# Side-chain chemistry at a minibinder interface with Rrp4

This site on Rrp4, a component of the archaeal exosome complex, mixes exposed hydrophobic side chains with many lysines and arginines, spread across strands, loops and helices. A binder has to cover nonpolar surface without stripping nearby polar groups of water and leaving them unpaired. All structures and binding effects described here come from calculation, not experiment.

Target sequence: MPERKTVVPGELIGRDKKAGENTYRDGDSVYASVYGFKNDKGREVEVLPIRSSYIPNEGDKVIGIVTDVNFNCWYLDINSPYDARLPISLHPEYIETGDLEQHLRIDDAVIVEVTEVDKEKNVSAKMDEKGLKKLESGRIIEISPPKVPRVIGKNASMISMLKRETNCDLYVGQNGRIWVSGSECRVNDAINAIKMIEKKSNISGLTDKIRNYLKEEEE

Starting 67-residue minibinder: RRMTRREALEEIQEEIEEEERRAREKFEEVLGEIPDELLHEFVELYNERGLDFEEGIELLEEMMAAQ

Backbone model:
């Protein structure tokens, strides 16, 4: 019997055992608290979490969500353990001190570039260059950050195909956030395709199958 | 035969689901074979690289072969 397997939150993983990391007890029963790998050590059972996170690098272009606003900067969730600061001086328009919320508010989405990641993982960003902007409409989905190269494809071939076949505006943040804007049904089609690309790289002819899915019916 | 968009989506999804089930089963077999000493290192690499089950199998086999 395998001592290790994948488990989901709430799955019963042991009885009459010590509850190890990422588990919880209810009476004599031990349950997984997270998605991960169950590791049964005999008298104790634990779960090793499955997760991926974005680790910021200087020069990365990412989609951030405003989480806080103070007198002279915005704070952004960048889908990372580390938040980023966007100073007022690196916004493309002139903004008077105290007027930050007239331009970006909590929950607004922005395309920014990471300018600095110091040794303590303090992250700074900018928004004052071409292509960096507030996102006004559309949808933002998340994929696993290491899977971003799958969605872009060699020589941008996959993202170009997606844009062409759906007629949607698409932006792929290096932090795994993807902005999609267009007609509602085409946005849904694009999202379906992106999620399939994220999940499977090994299916023969996947690109062609997705292209055929996205096209109008051939006569 | 030409397929409708809905039919194409369903066919792709069925292939993905079947492939994922097979990969998970094989992955769990190989995961059960890795020595305890290597388990935490494997999980760190698995998460850092954002691997799927097939890529995880390759990593497990590579790590065990290096022993």
């Amino acid at each position: 019997m395998p001592e290790r397997k994948t488990v989901v939150p709430g799955e019963l993983i042991g009885r009459d055992k010590k509850a190890g990391e990422n588990t919880y007890r209810d009476g004599d029963s031990v349950y997984a608290s997270v998605y991960g790998f169950k590791n049964d050590k005999g008298r104790e059972v634990e779960v090793l979490p499955i997760r991926s996170s974005y680790i910021p690098n200087e020069g990365d272009k990412v989609i951030g969500i405003v989480t806080d606003v103070n007198f002279n900067c915005w704070y952004l969730d960048i889908n990372s353990p580390y938040d980023a600061r966007l100073p007022i001086s690196l916004h493309p328009e002139y903004i008077e001190t105290g007027d930050l919320e007239q331009h970006l508010r909590i929950d607004d989405a922005v395309i920014v570039e990471v300018t600095e990641v110091d040794k303590e993982k303090n992250v700074s960003a900018k928004m004052d260059e071409k292509g960096l902007k507030k996102l006004e409409s559309g949808r933002i989905i998340e994929i696993s950050p290491p899977k971003v190269p799958r969605v872009i494809g060699k020589n941008a071939s996959m993202i170009s195909m997606l844009k062409r076949e759906t007629n949607c505006d698409l932006y792929v943040g290096q932090n795994g956030r993807i902005w999609v804007s267009g007609s509602e049904c085409r946005v849904n089609d694009a999202i379906n395709a992106i999620k399939m690309i994220e999940k499977k790289s090994n299916i023969s002819g996947l690109t062609d199958k997705i292209r055929n899915y996205l096209k109008e019916e051939e006569e | 035969r030409r397929m409708t968009r809905r039919e194409a989506l369903e066919e792709i999804q069925e292939e993905i689901e079947e492939e994922e089930r097979r990969a998970r089963e094989k992955f769990e077999e190989v995961l059960g074979e890795i020595p305890d000493e290597l388990l935490h290192e494997f999980v760190e690499l698995y998460n850092e690289r954002g691997l799927d089950f097939e890529e995880g199998i390759e990593l497990l086999e590579e790590m065990m072969a290096a022993q």

Each variant is made from and compared with the baseline, the best design at that point. Target residues are labeled as such; all others belong to the binder.

## Helix 1 and the start of helix 2

The first variant combines p.Leu31Phe, p.Ile34Leu and p.His40Tyr, and is computed to be favorable. Phe31, late in helix 1, lies against target Arg4 and Phe37 as leucine does, and both it and loop residue 34 retain backbone hydrogen bonds to target Arg4. In helix 2, Tyr40 keeps histidine's contact with target Leu48 and adds a hydrogen bond to target Glu46. Either new ring could contribute. All three changes enter the baseline.

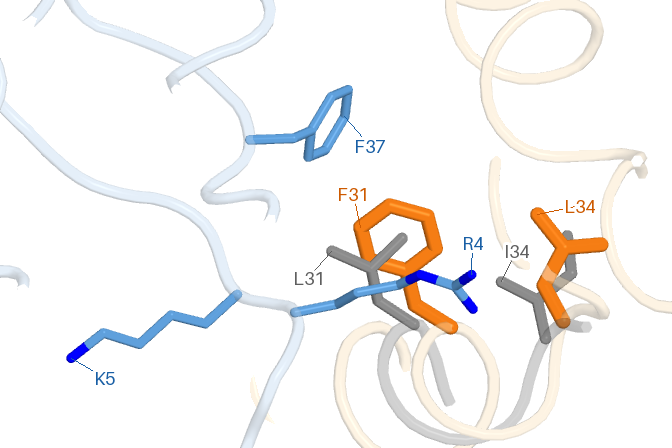
The p.Leu31Phe and p.Ile34Leu changes, old side chains gray and new ones orange, with target Arg4, Lys5 and Phe37 in blue. Throughout, dashed lines are the polar contacts of just the one model drawn; a bond that most other predictions lack is treated as absent in the text.

For p.Ala8Lys with p.Gly32Leu, the predicted effect is positive. Where alanine reaches only target Tyr213, the longer Lys8 also meets target Asn212 and hydrogen-bonds to its backbone. At the other end of helix 1, Leu32 rests on target Arg4, which glycine only grazes. Both changes are carried forward.

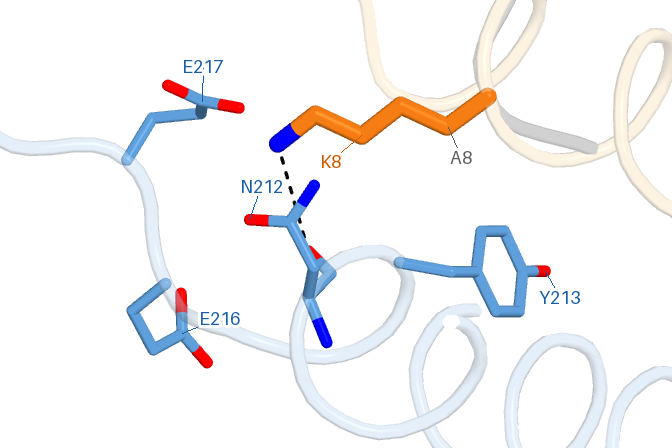
The p.Ala8Lys change beside target Asn212 and Tyr213.

Together, p.Leu9Phe, p.Arg24Trp and p.Glu28Gly are computed to be strongly unfavorable. No reliable bound arrangement emerges, so only the old contacts offer clues. Leu9 fits against target Asn192, Met196 and Tyr213, Arg24 skims target Thr6, and Glu28 hydrogen-bonds to that threonine's side chain and backbone. Crowding by the rings is plausible, as is harm from glycine, which forfeits those bonds and tends to destabilize helices. The baseline stands.

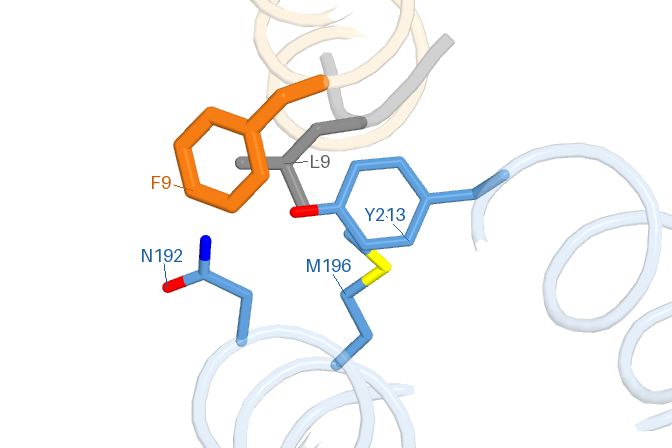
The p.Leu9Phe change among target Asn192, Met196 and Tyr213.

Pairing p.Phe31Asn with p.Asp36Lys has a large negative predicted effect. Asn31 loses the ring's contacts with target Arg4 and Phe37. Lys36 gives up aspartate's salt bridge to that arginine and brings positive charge to an already basic region. Neither is kept.

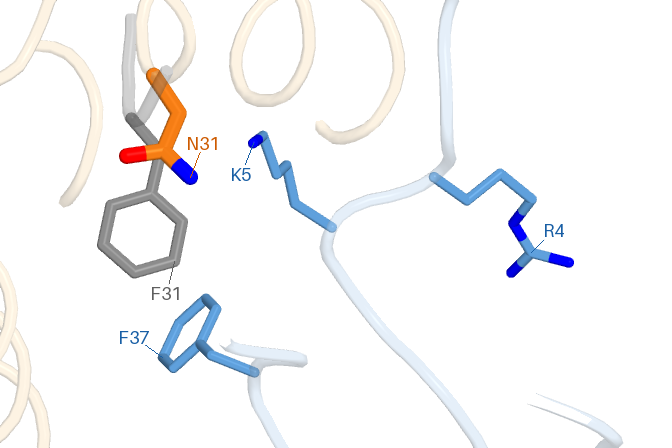
The p.Phe31Asn change near target Arg4, Lys5 and Phe37.

## Charged positions and the target's strands

The variant with p.Glu15Asp and p.Glu54Asp is computed to be roughly neutral. Asp15 preserves the salt bridge to target Lys209 but no longer reaches target Ile203. In helix 3, Asp54 loses hydrogen bonds to target Ser201 and Asn202. Shorter acids appear tolerable here, though the baseline keeps both glutamates.

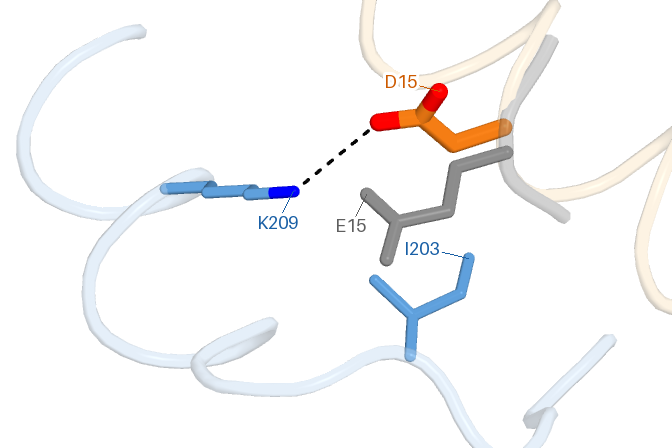
The p.Glu15Asp change with target Ile203 and Lys209.

With p.Glu20Lys and p.Phe31Ile, the predicted effect is strongly negative. The contacts do not explain it: Ile31 retains phenylalanine's partners, and residue 20 in helix 1 still only brushes target Lys199. A branched side chain may fit less well than a flat ring, or the lysines may repel each other. The variant is dropped.

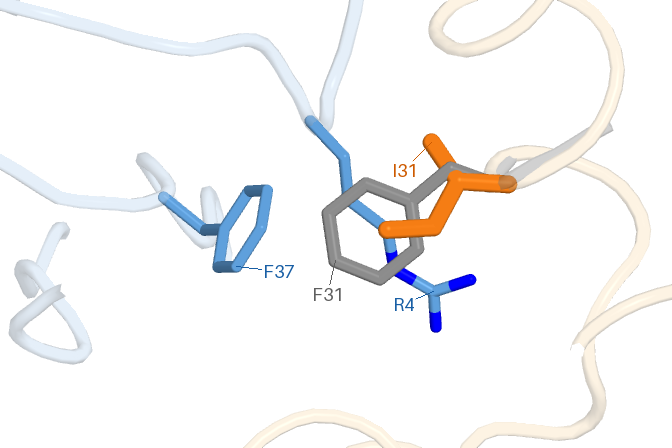
The p.Phe31Ile change beside target Arg4 and Phe37.

The combination of p.Glu15Leu, p.Val43Met and p.Glu54Lys is computed to be unfavorable. Leu15 touches target Lys209 but cannot form the salt bridge, and Lys54 loses the bonds to target Ser201 and Asn202. Met43 in helix 2 contacts target Phe37 and Leu48, as valine does. Since Asp54 loses the same bonds in a neutral variant, altered charge or methionine's bulk seems a likelier cause. The baseline is unchanged.

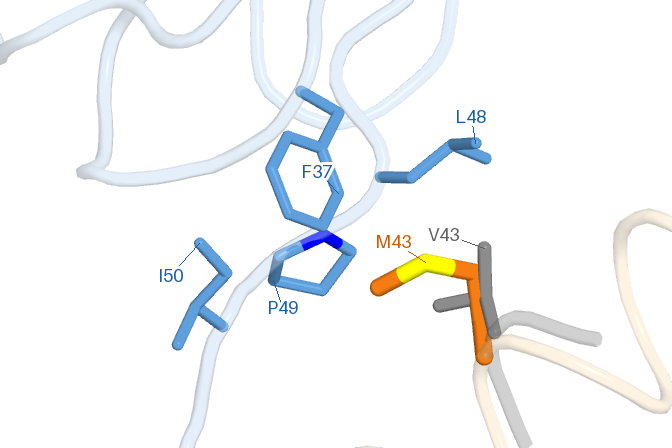
The p.Val43Met change with target Phe37, Leu48, Pro49 and Ile50.

In helix 2, p.Tyr40Val and p.Arg49Ile give a negative predicted effect. The short Val40 loses both the hydrogen bond to target Glu46 and the contact with target Leu48. Residue 49 stays at the fringe of target Pro146, making the missing tyrosine the more probable explanation. Both changes are set aside.

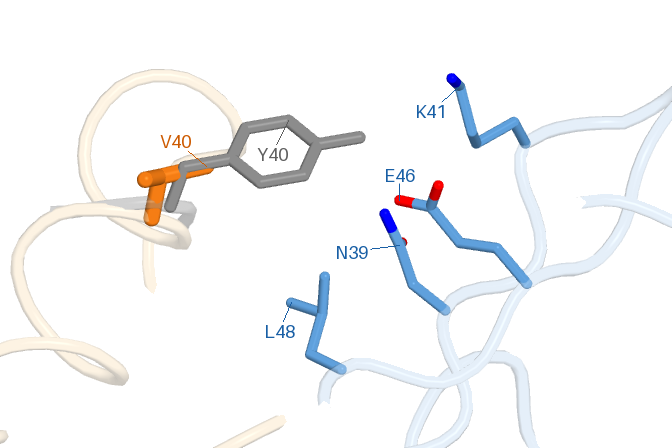
The p.Tyr40Val change near target Asn39, Lys41, Glu46 and Leu48.

## Around target Arg4 and Phe37

Introducing p.Glu20Gly and p.Phe31Val is computed to be highly unfavorable. Val31 no longer engages target Arg4 and Phe37. That arginine gains a salt bridge with Glu28 but loses its bonds to Leu34 and Asp36, suggesting a local rearrangement. Gly20, as peripheral as the glutamate it replaces, may also loosen helix 1. The baseline holds.

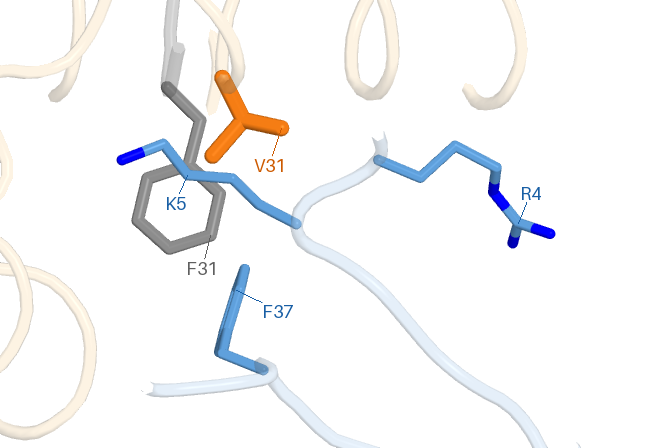
The p.Phe31Val change with target Arg4, Lys5 and Phe37.

The predicted effect of p.Phe31Tyr, p.Arg49Val and p.Glu54Thr is large and negative. Tyr31 keeps the ring contacts and adds target Lys5, but loses its backbone hydrogen bond to target Arg4. Thr54 gives up glutamate's hydrogen bonds, while residue 49 remains marginal. None is retained.

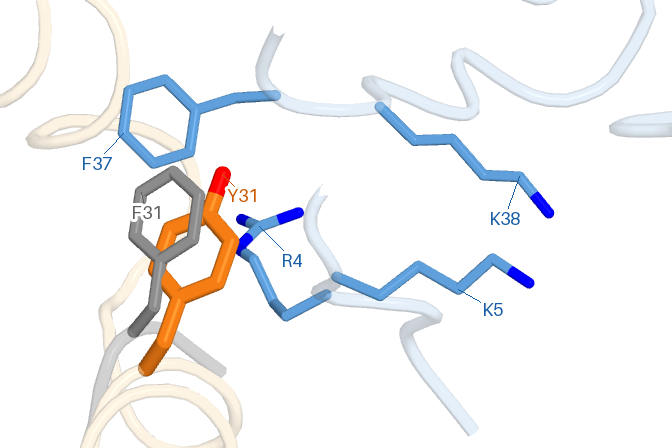
The p.Phe31Tyr change among target Arg4, Lys5, Phe37 and Lys38.

When p.Phe31Tyr comes with p.Tyr46Ala, the variant is computed to be strongly unfavorable. Here Tyr31 preserves phenylalanine's contacts, while Ala46 in helix 2 loses those with target Phe37 and Ile50. A hydroxyl at position 31 may be costly to bury, but neither tyrosine variant isolates that effect. Phe31 and Tyr46 stay.

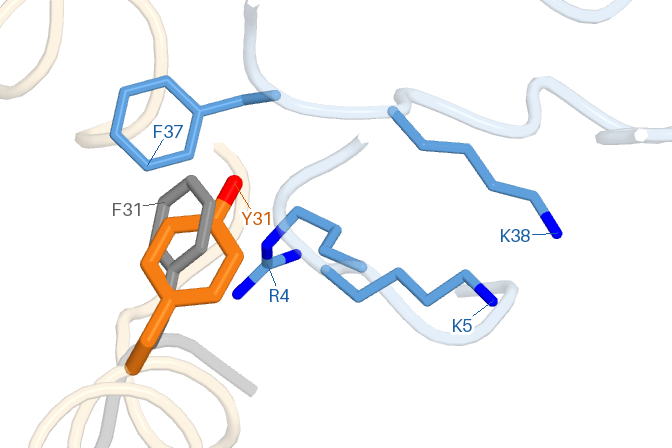
Target Arg4, Lys5, Phe37 and Lys38 around the p.Phe31Tyr change.

## The target's helical face

In helix 1, p.Arg5Leu with p.Ile16Phe has a negative predicted effect. Although Arg5 sits near the like charge of target Arg186, it pairs with target Asp189 and hydrogen-bonds to the backbone of target Tyr213 and Lys215. Leu5 trades all this for a contact with target Glu217. Phe16 keeps target Met196 and Ile203 and adds target Lys200 and Leu206, apparently without compensating. The variant is not adopted.

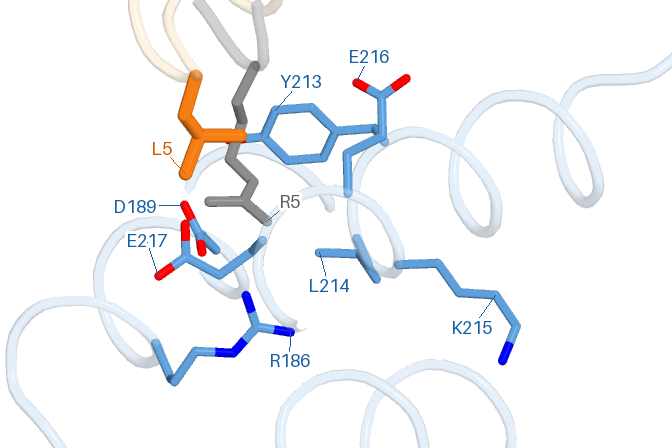
The p.Arg5Leu change near target Arg186, Asp189, Tyr213, Lys215 and Glu217.

## Helix 2 and the binder's loops

The pair p.Arg2His and p.Tyr46Met is computed to be unfavorable. Residue 2, in the N-terminal loop, has no lasting target contact in either form. Met46 still meets target Phe37 but misses target Ile50, suggesting that a broad ring spans this patch better than a flexible chain. The baseline remains.

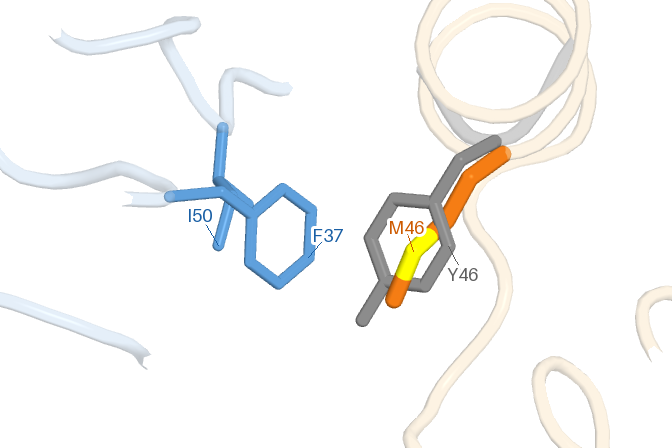
The p.Tyr46Met change beside target Phe37 and Ile50.

For p.Pro35Gln with p.Leu39Asn, the predicted effect is strongly negative. Binder Asn39 exchanges leucine's packing against target Arg4, Asn39 and Leu48 for hydrogen bonds to target Lys5 and Asn39, which may not repay the cost of desolvating an amide. Pro35 hardly meets the target but could stiffen the loop before helix 2. Neither change is kept.

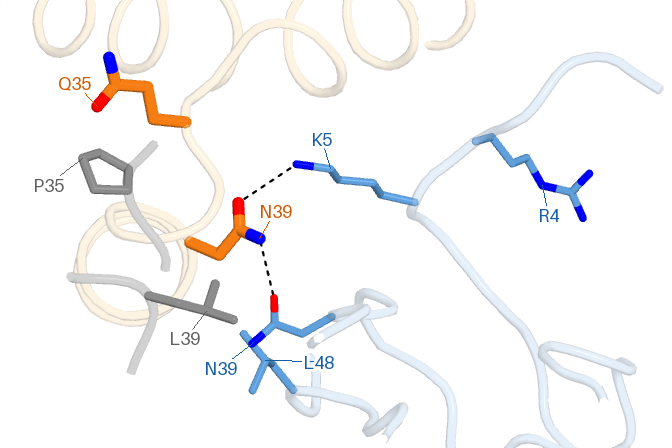
The p.Leu39Asn and p.Pro35Gln changes with target Arg4, Lys5, Asn39 and Leu48.

Combining p.Leu39Val with p.Asn47Asp is computed to be favorable. Val39 stays nonpolar, though it retains only target Arg4 as a partner. Asp47 still lies against target Ile50, and its hydrogen bonds shift from the backbone of target Pro49 and Arg51 to that of target Arg51 and Ser52. A carboxylate suits backbone NH groups in a basic region, which may explain the gain, but the changes are not tested separately. Both are carried forward, despite Glu55 losing its salt bridge to target Lys147.

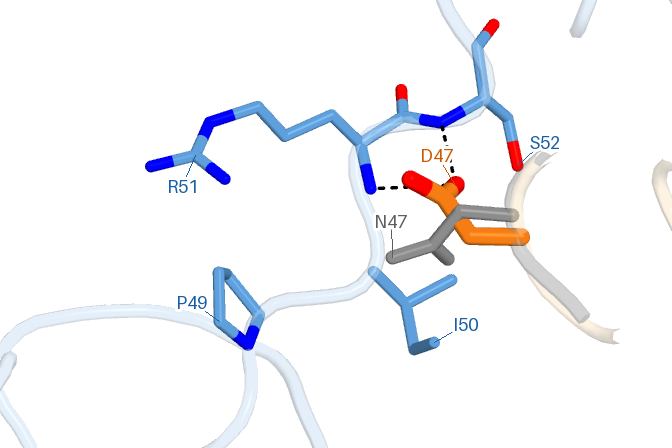
The p.Asn47Asp change alongside target Pro49, Ile50, Arg51 and Ser52.

## The interface as a whole

The best design carries p.Ala8Lys, p.Leu31Phe, p.Gly32Leu, p.Ile34Leu, p.Leu39Val, p.His40Tyr and p.Asn47Asp. Its interface is confidently modeled, and the predicted effect relative to the start is strongly positive.

Final sequence: RRMTRREKLEEIQEEIEEEERRAREKFEEVFLELPDELVYEFVELYDERGLDFEEGIELLEEMMAAQ

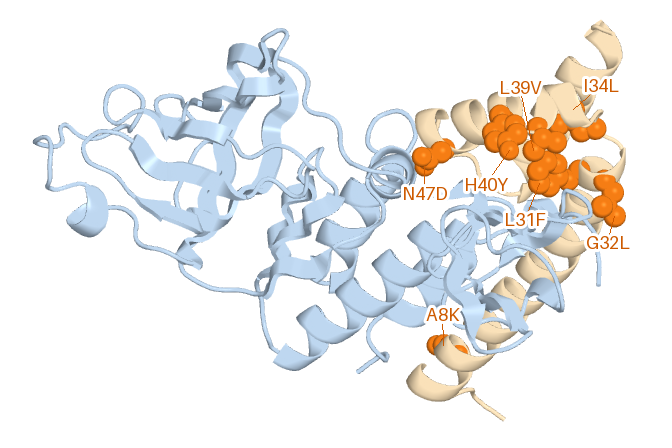
The final complex, with the target pale blue, the binder pale orange and side chains that differ from the start as orange spheres.

The predictions favor nonpolar cover over target Phe37, Leu48 and Ile50, supplied by Phe27, Phe31, Tyr40, Val43 and Tyr46. Phenylalanine is the preferred choice at position 31: every variant replacing it is computed to be strongly unfavorable, though always alongside other changes. Aliphatic side chains at 32 and 39, with an acid at 36, appear to suit target Arg4.

Around this patch, the favored designs place polar groups against specific partners: Glu28 with target Thr6, Tyr40 with target Glu46, and Asp47 with the backbone of target Arg51 and Ser52. On the helical face they keep Leu9, Ile12 and Ile16 over target Met196, long basic side chains at 5 and 8, and an acid at 15 for target Lys209.

The predictions argue against turning acids into lysines near this basic surface, putting glycine within helix 1, making position 39 polar, or removing the rings at 31, 40 and 46.